The starting design is a nanobody that lies against its target, the protein component of ribonuclease P from Prevotellaceae.

Target: MSEQKTFTLPKQERLCSRTLIEQLFLGHSQHKKEWPVRVVYQVVKRKDEDDAQAEVLMSVSKRYFKRAVKRNLVKRQLRESYRLHKAILTDVLALHPDTKILIAFIWLSGQTYDSVKVEKAVKAALEKIVDSLEQ

Starting nanobody: QVQLVESGGGLVQAGDSLRLSCAASGLTSDIYTMGWFRQAPGREREFVASILLDLDFTYGTDSVKGRFAISRDNAKNTMYLQMNSLKPEDTAVYYCAASSGYGLRSGYDYWGQGTQVTVSS

Residues are numbered sequentially along each chain, not by an antibody scheme. Every structure and outcome here is a computed prediction, not a measurement.

The binder's CDR2 and CDR3 loops meet a target helix bearing Arg18, Ile21, Glu22, Phe25 and Leu26. They also reach strands carrying the target's Arg38, Ser59 and Ile106, and the binder's Asp54 forms a salt bridge with the target's loop residue Arg63.

## Round 1

Q: What does Y32H+L53G, in CDR1 and CDR2, do?

A: It is predicted to be helpful and becomes the running best. Tyr32 packs against and hydrogen-bonds to the target's Arg38, whereas His32 has no lasting contact. Leu53 only grazes the target's Ser61 and Arg63, and Gly53 only Ser61. These contacts do not explain the gain.

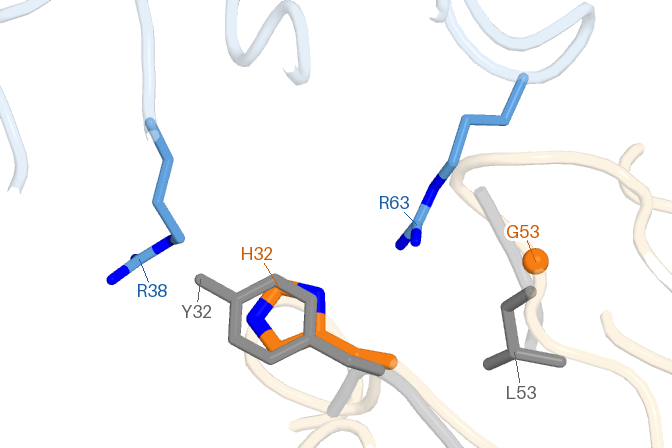
Y32H+L53G near the target's Arg38 and Arg63, with old side chains gray, new ones orange and target residues blue. These views use one predicted model apiece and draw its polar contacts as dashes; some don't hold up in repeat predictions, and the text doesn't count them.

## Round 2

Q: How does L104H fare in CDR3?

A: It is predicted to be very harmful. Leu104 rests on the target's Phe25 and Leu26 and makes a backbone-to-backbone hydrogen bond with Phe25. With histidine, the binder cannot be placed reliably. A polar ring probably suits this greasy helix surface poorly.

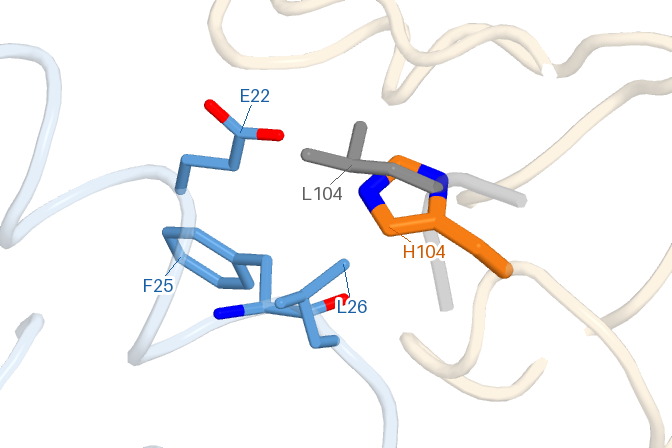
L104H beside the target's Glu22, Phe25 and Leu26.

## Round 3

Q: What about S29F+G103T, in CDR1 and CDR3?

A: The variant is expected to be a much weaker binder. Ser29 only brushes the target's Arg63, and Gly103 its Phe25, yet the model no longer settles on a pose. Either change might disturb its loop, but such light contacts offer no clear explanation.

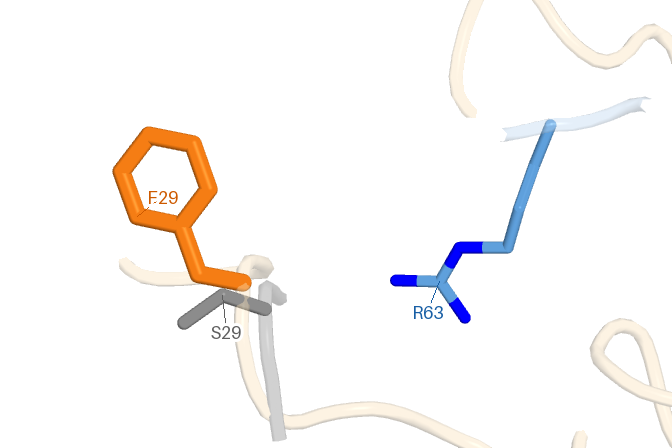
S29F near the target's Arg63.

## Round 4

Q: What follows from G101L+S106T, both in CDR3?

A: The pair is predicted to be harmful. Neither position touches the target steadily, before or after. The cost may be indirect, since glycine allows backbone shapes that leucine resists.

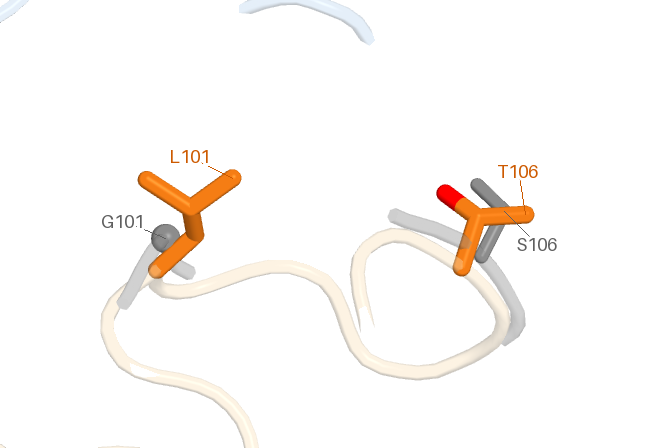
G101L+S106T, with no target residue close enough to draw.

## Round 5

Q: Staying in CDR3, how does Y102G+L104N do?

A: A much weaker binder is expected. Tyr102 lies against the target's Phe25, Arg38, Val40 and Ile106. Glycine removes that ring, while asparagine puts a polar group where Leu104 covers the target helix. No dependable pose remains, plausibly because so much nonpolar surface is gone.

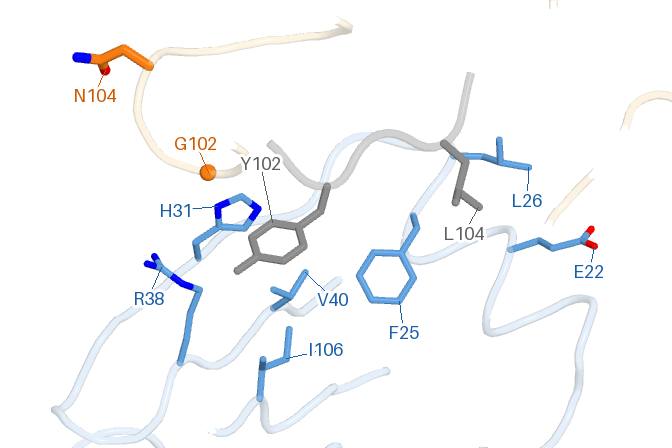
Y102G+L104N laid onto the earlier pose, among the target's Phe25, Leu26, Arg38, Val40 and Ile106.

## Round 6

Q: What happens with S29I+F57H, in CDR1 and CDR2?

A: This is predicted to be very harmful. The binder's Phe57 nestles against the target's Arg18, Ile21 and Glu22, and the variant's placement is uncertain. Smaller, more polar histidine may fit that site poorly, though Ile29, replacing a serine at the interface's edge, could contribute.

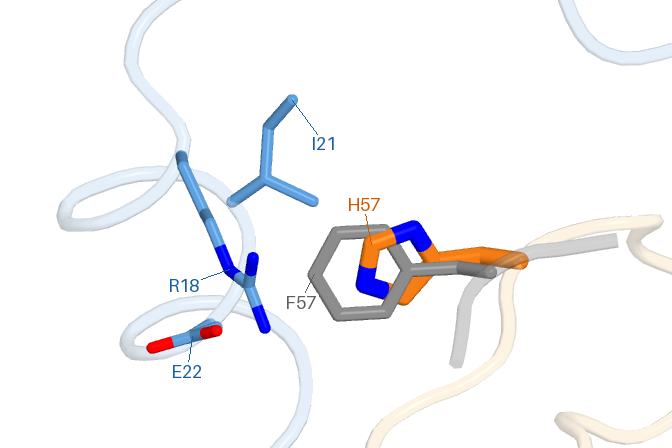
F57H beside the target's Arg18, Ile21 and Glu22.

## Round 7

Q: And L52Y alone, in CDR2?

A: It is expected to give a far weaker binder. Leu52 presses on the target's Phe25, and with tyrosine no trustworthy pose emerges. The larger ring and its hydroxyl probably do not fit the space.

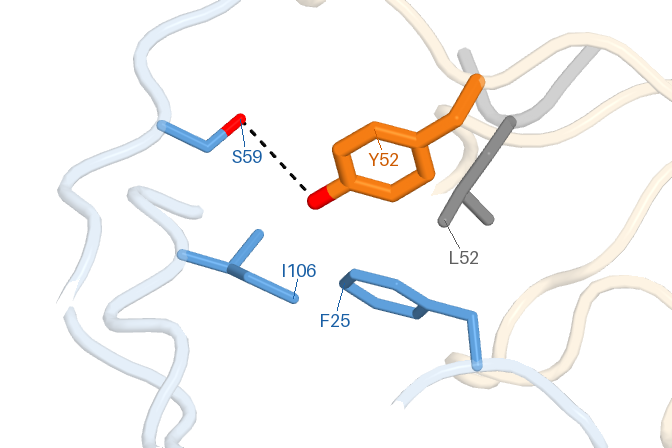
L52Y near the target's Phe25, Ser59 and Ile106.

## Round 8

Q: How does CDR3 take Y102F+G103R?

A: A stronger binder is expected, and this becomes the running best. Phe102 keeps tyrosine's packing on the target's Phe25, Arg38, Val40 and Ile106, so the hydroxyl appears dispensable. Arg103 lightly touches the target's Gly27 and His28 as well as Phe25. Either change could supply the gain.

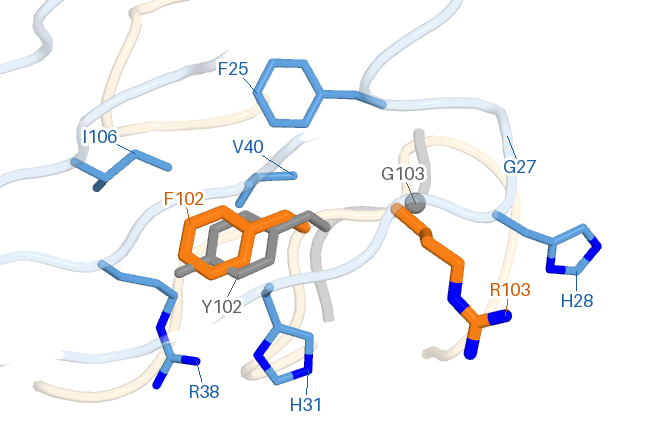
Y102F+G103R among the target's Phe25, Gly27, His28, Arg38, Val40 and Ile106.

## Round 9

Q: What if G53L restores the original CDR2 leucine?

A: The change is predicted to be helpful and joins His32, Phe102 and Arg103 in the running best. Where glycine just skims the target's Ser61, Leu53 makes a backbone hydrogen bond to it and packs on Arg63. The binder's Asp54 gains the target's Leu108, although Ser29 loses a backbone bond to Arg63 and Phe102 leaves Val40. Leucine may steady CDR2, which hints that the first round's gain came from His32.

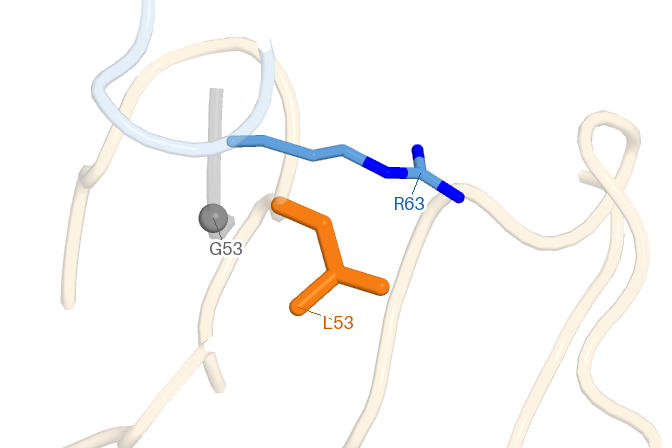
G53L beside the target's Arg63.

## Round 10

Q: What does I31T do in CDR1?

A: It is predicted to be harmless but no improvement, so the running best stays. Both residues hydrogen-bond to the target's Arg63 through the backbone, which may be why the side chain matters little. The binder's Thr28 adds a similar bond, without evident benefit.

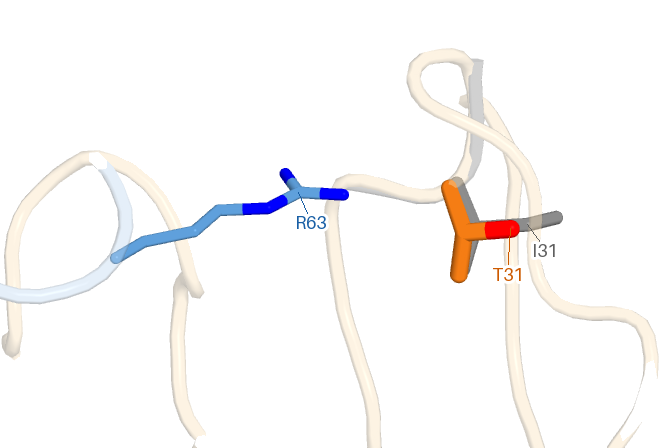
I31T near the target's Arg63.

## Round 11

Q: How does L55Y+L104G, in CDR2 and CDR3, compare?

A: It is expected to be a far weaker binder. In the running best, Leu55 contacts the target's Phe25, Ser59 and Ile106, and Leu104 covers its Glu22, Phe25 and Leu26. The variant finds no convincing pose. Tyrosine may crowd one site while glycine empties the other.

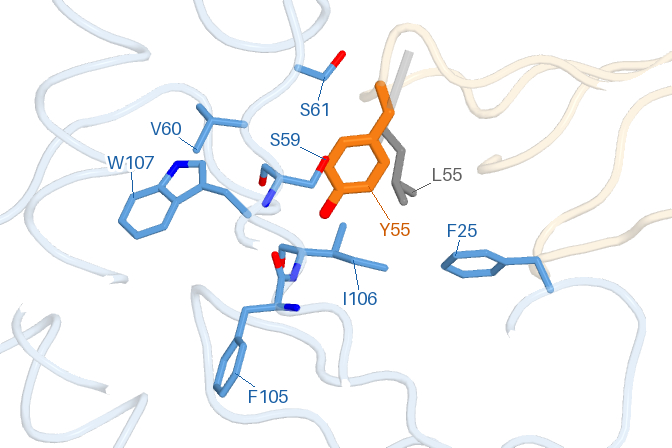
L55Y laid onto the earlier pose, near the target's Phe25, Ser59, Ser61 and Ile106.

## Round 12

Q: What about L55G+F102N, in the same loops?

A: Great harm is predicted. Phe102 now sits against the target's Phe25, His31, Arg38 and Ile106, sharing Phe25 and Ile106 with the binder's Leu55. Glycine and asparagine would leave that nonpolar patch poorly covered, which may be why the pose becomes unreliable.

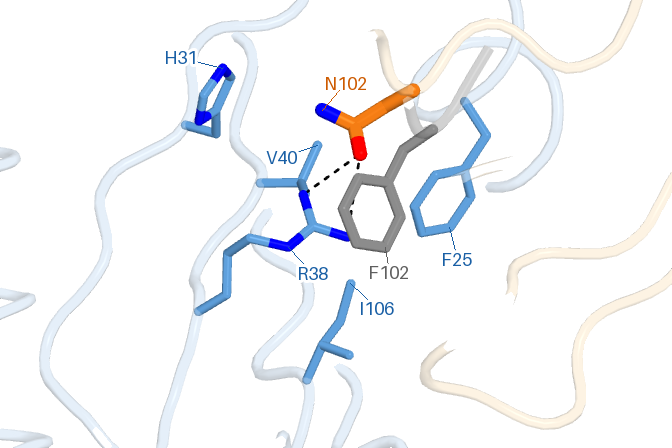
F102N among the target's Phe25, His31, Arg38, Val40 and Ile106.

## Round 13

Q: Where does T28W+D54E, in CDR1 and CDR2, lead?

A: It is predicted to be harmless, about level with the running best, and is not kept. Like aspartate, Glu54 makes the salt bridge to the target's Arg63, a hydrogen bond to Tyr64 and a backbone bond to Ser59. Trp28 gains a backbone bond to Arg63, but the binder's Leu53 and Asp56 lose their bonds to the target's Ser61. Gains and losses may cancel.

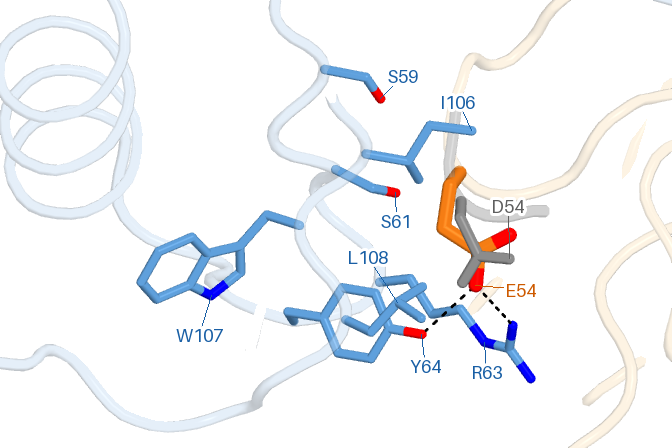
D54E among the target's Ser59, Ser61, Arg63, Tyr64, Ile106 and Leu108.

## Round 14

Q: How does F57Y+L104V fare across CDR2 and CDR3?

A: The pair is predicted to be very harmful. Tyr57 hydrogen-bonds to the target's Glu22 but gives up Arg18 and Ile21, and the binder's Thr58 loses its backbone bond to Arg18. Shorter Val104 keeps the target's Phe25 and Leu26 but misses Glu22. New salt bridges from the binder's Asp30 to the target's Lys33 and Arg38 apparently cannot offset the looser hold on the helix.

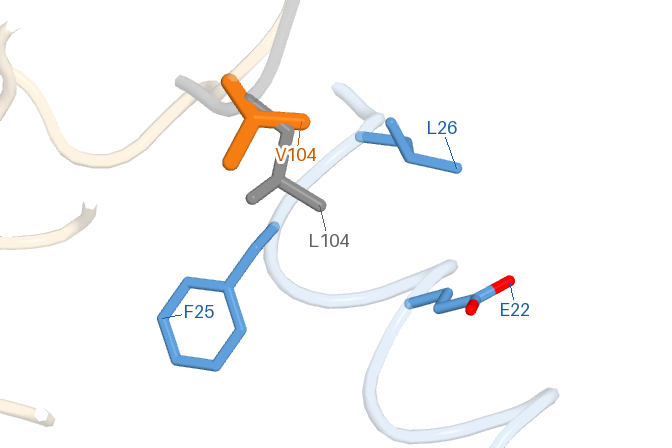
L104V beside the target's Glu22, Phe25 and Leu26.

## Round 15

Q: What comes of L55T+L104I, in CDR2 and CDR3?

A: Expect a much weaker binder. Thr55, Ile104 and the unchanged Phe102 all lose the target's Phe25, including the backbone bond from position 104. The binder's Phe57 picks up Phe25 but leaves the target's Arg18. Isoleucine is as greasy as leucine but branches nearer the backbone, so shape may matter too.

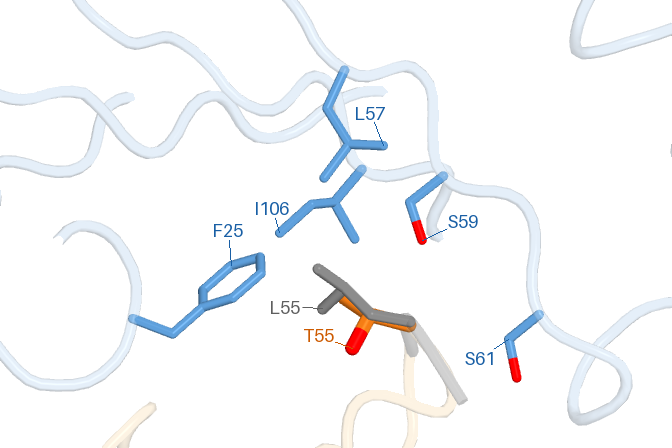
L55T near the target's Phe25, Leu57, Ser59, Ser61 and Ile106.

## Round 16

Q: And F57W+F102E, again in CDR2 and CDR3?

A: This is predicted to be severely harmful. Trp57 keeps the target's Arg18 and Ile21 but loses Glu22. Glu102 forms a salt bridge with the target's Arg38 while giving up His31 and Ile106. A charge pair seems a poor trade for the ring's packing, though tryptophan may share the blame.

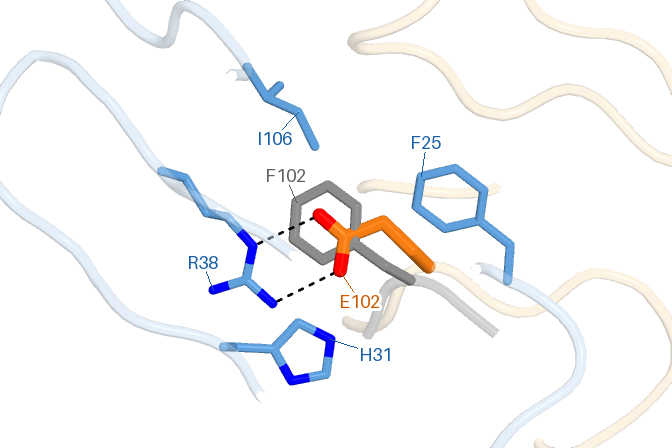
F102E among the target's Phe25, His31, Arg38 and Ile106.

## Round 17

Q: What does L55F+Y59F do within CDR2?

A: The variant is expected to be a far weaker binder. Phe55 keeps the target's Phe25 and Ser59 but loses Ile106. The binder's Tyr59 packs on the target's Glu22 and Leu26, whereas Phe59 holds only Leu26. Asp54 also lets go of the target's Tyr64 and Leu108, suggesting that CDR2 shifts. Asp30's salt bridges reappear, again without rescuing the design.

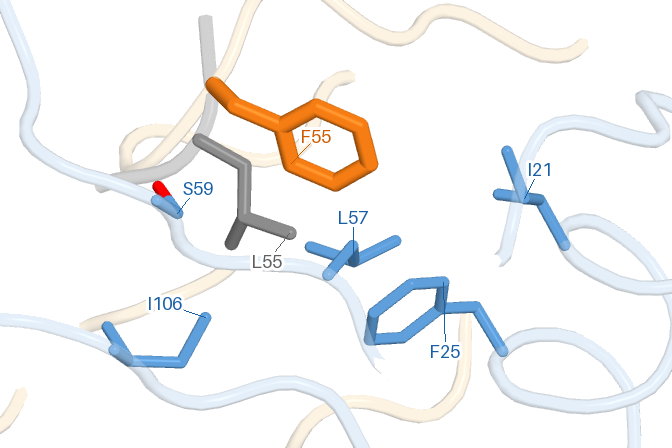
L55F near the target's Ile21, Phe25, Leu57, Ser59 and Ile106.

## What this target wants

The best design overall comes from round 9 and differs from the start by Y32H+Y102F+G103R. It has a confidently modelled interface and is expected to be a much stronger binder.

Final nanobody: QVQLVESGGGLVQAGDSLRLSCAASGLTSDIHTMGWFRQAPGREREFVASILLDLDFTYGTDSVKGRFAISRDNAKNTMYLQMNSLKPEDTAVYYCAASSGFRLRSGYDYWGQGTQVTVSS

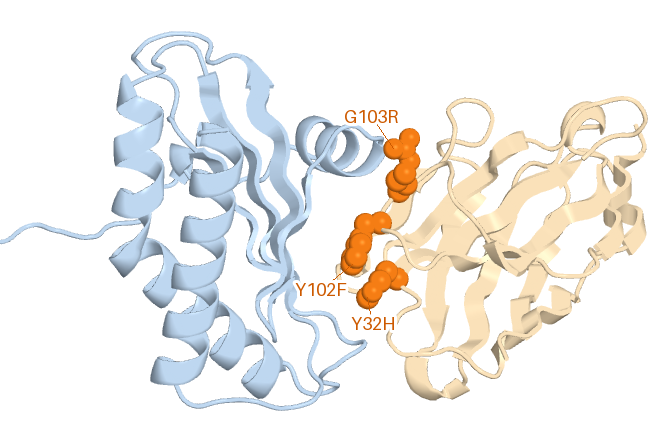
The whole final complex, with the target pale blue, the binder pale orange and side chains that differ from the start as orange spheres.

The predictions favor close, nonpolar packing around the target's Phe25, supplied by the binder's Leu52, Leu55, Leu104 and Phe102. Along the helix, they favor keeping the binder's Phe57 against the target's Arg18, Ile21 and Glu22, and its Tyr59 against Glu22 and Leu26. Of these preferences, only those for Leu52 and Leu104 have support from single changes.

Facing the target's Ser61, Arg63 and Tyr64, leucine beats glycine at binder position 53, and either acid appears to serve at 54. Binder positions 28 and 31 seem more forgiving.

The predictions argue against putting polar groups, glycine or extra bulk into the nonpolar core, and against trading its packing for salt bridges. Even Gly101 and Ser106, in the binder's CDR3 and clear of the target, warrant care when changed together.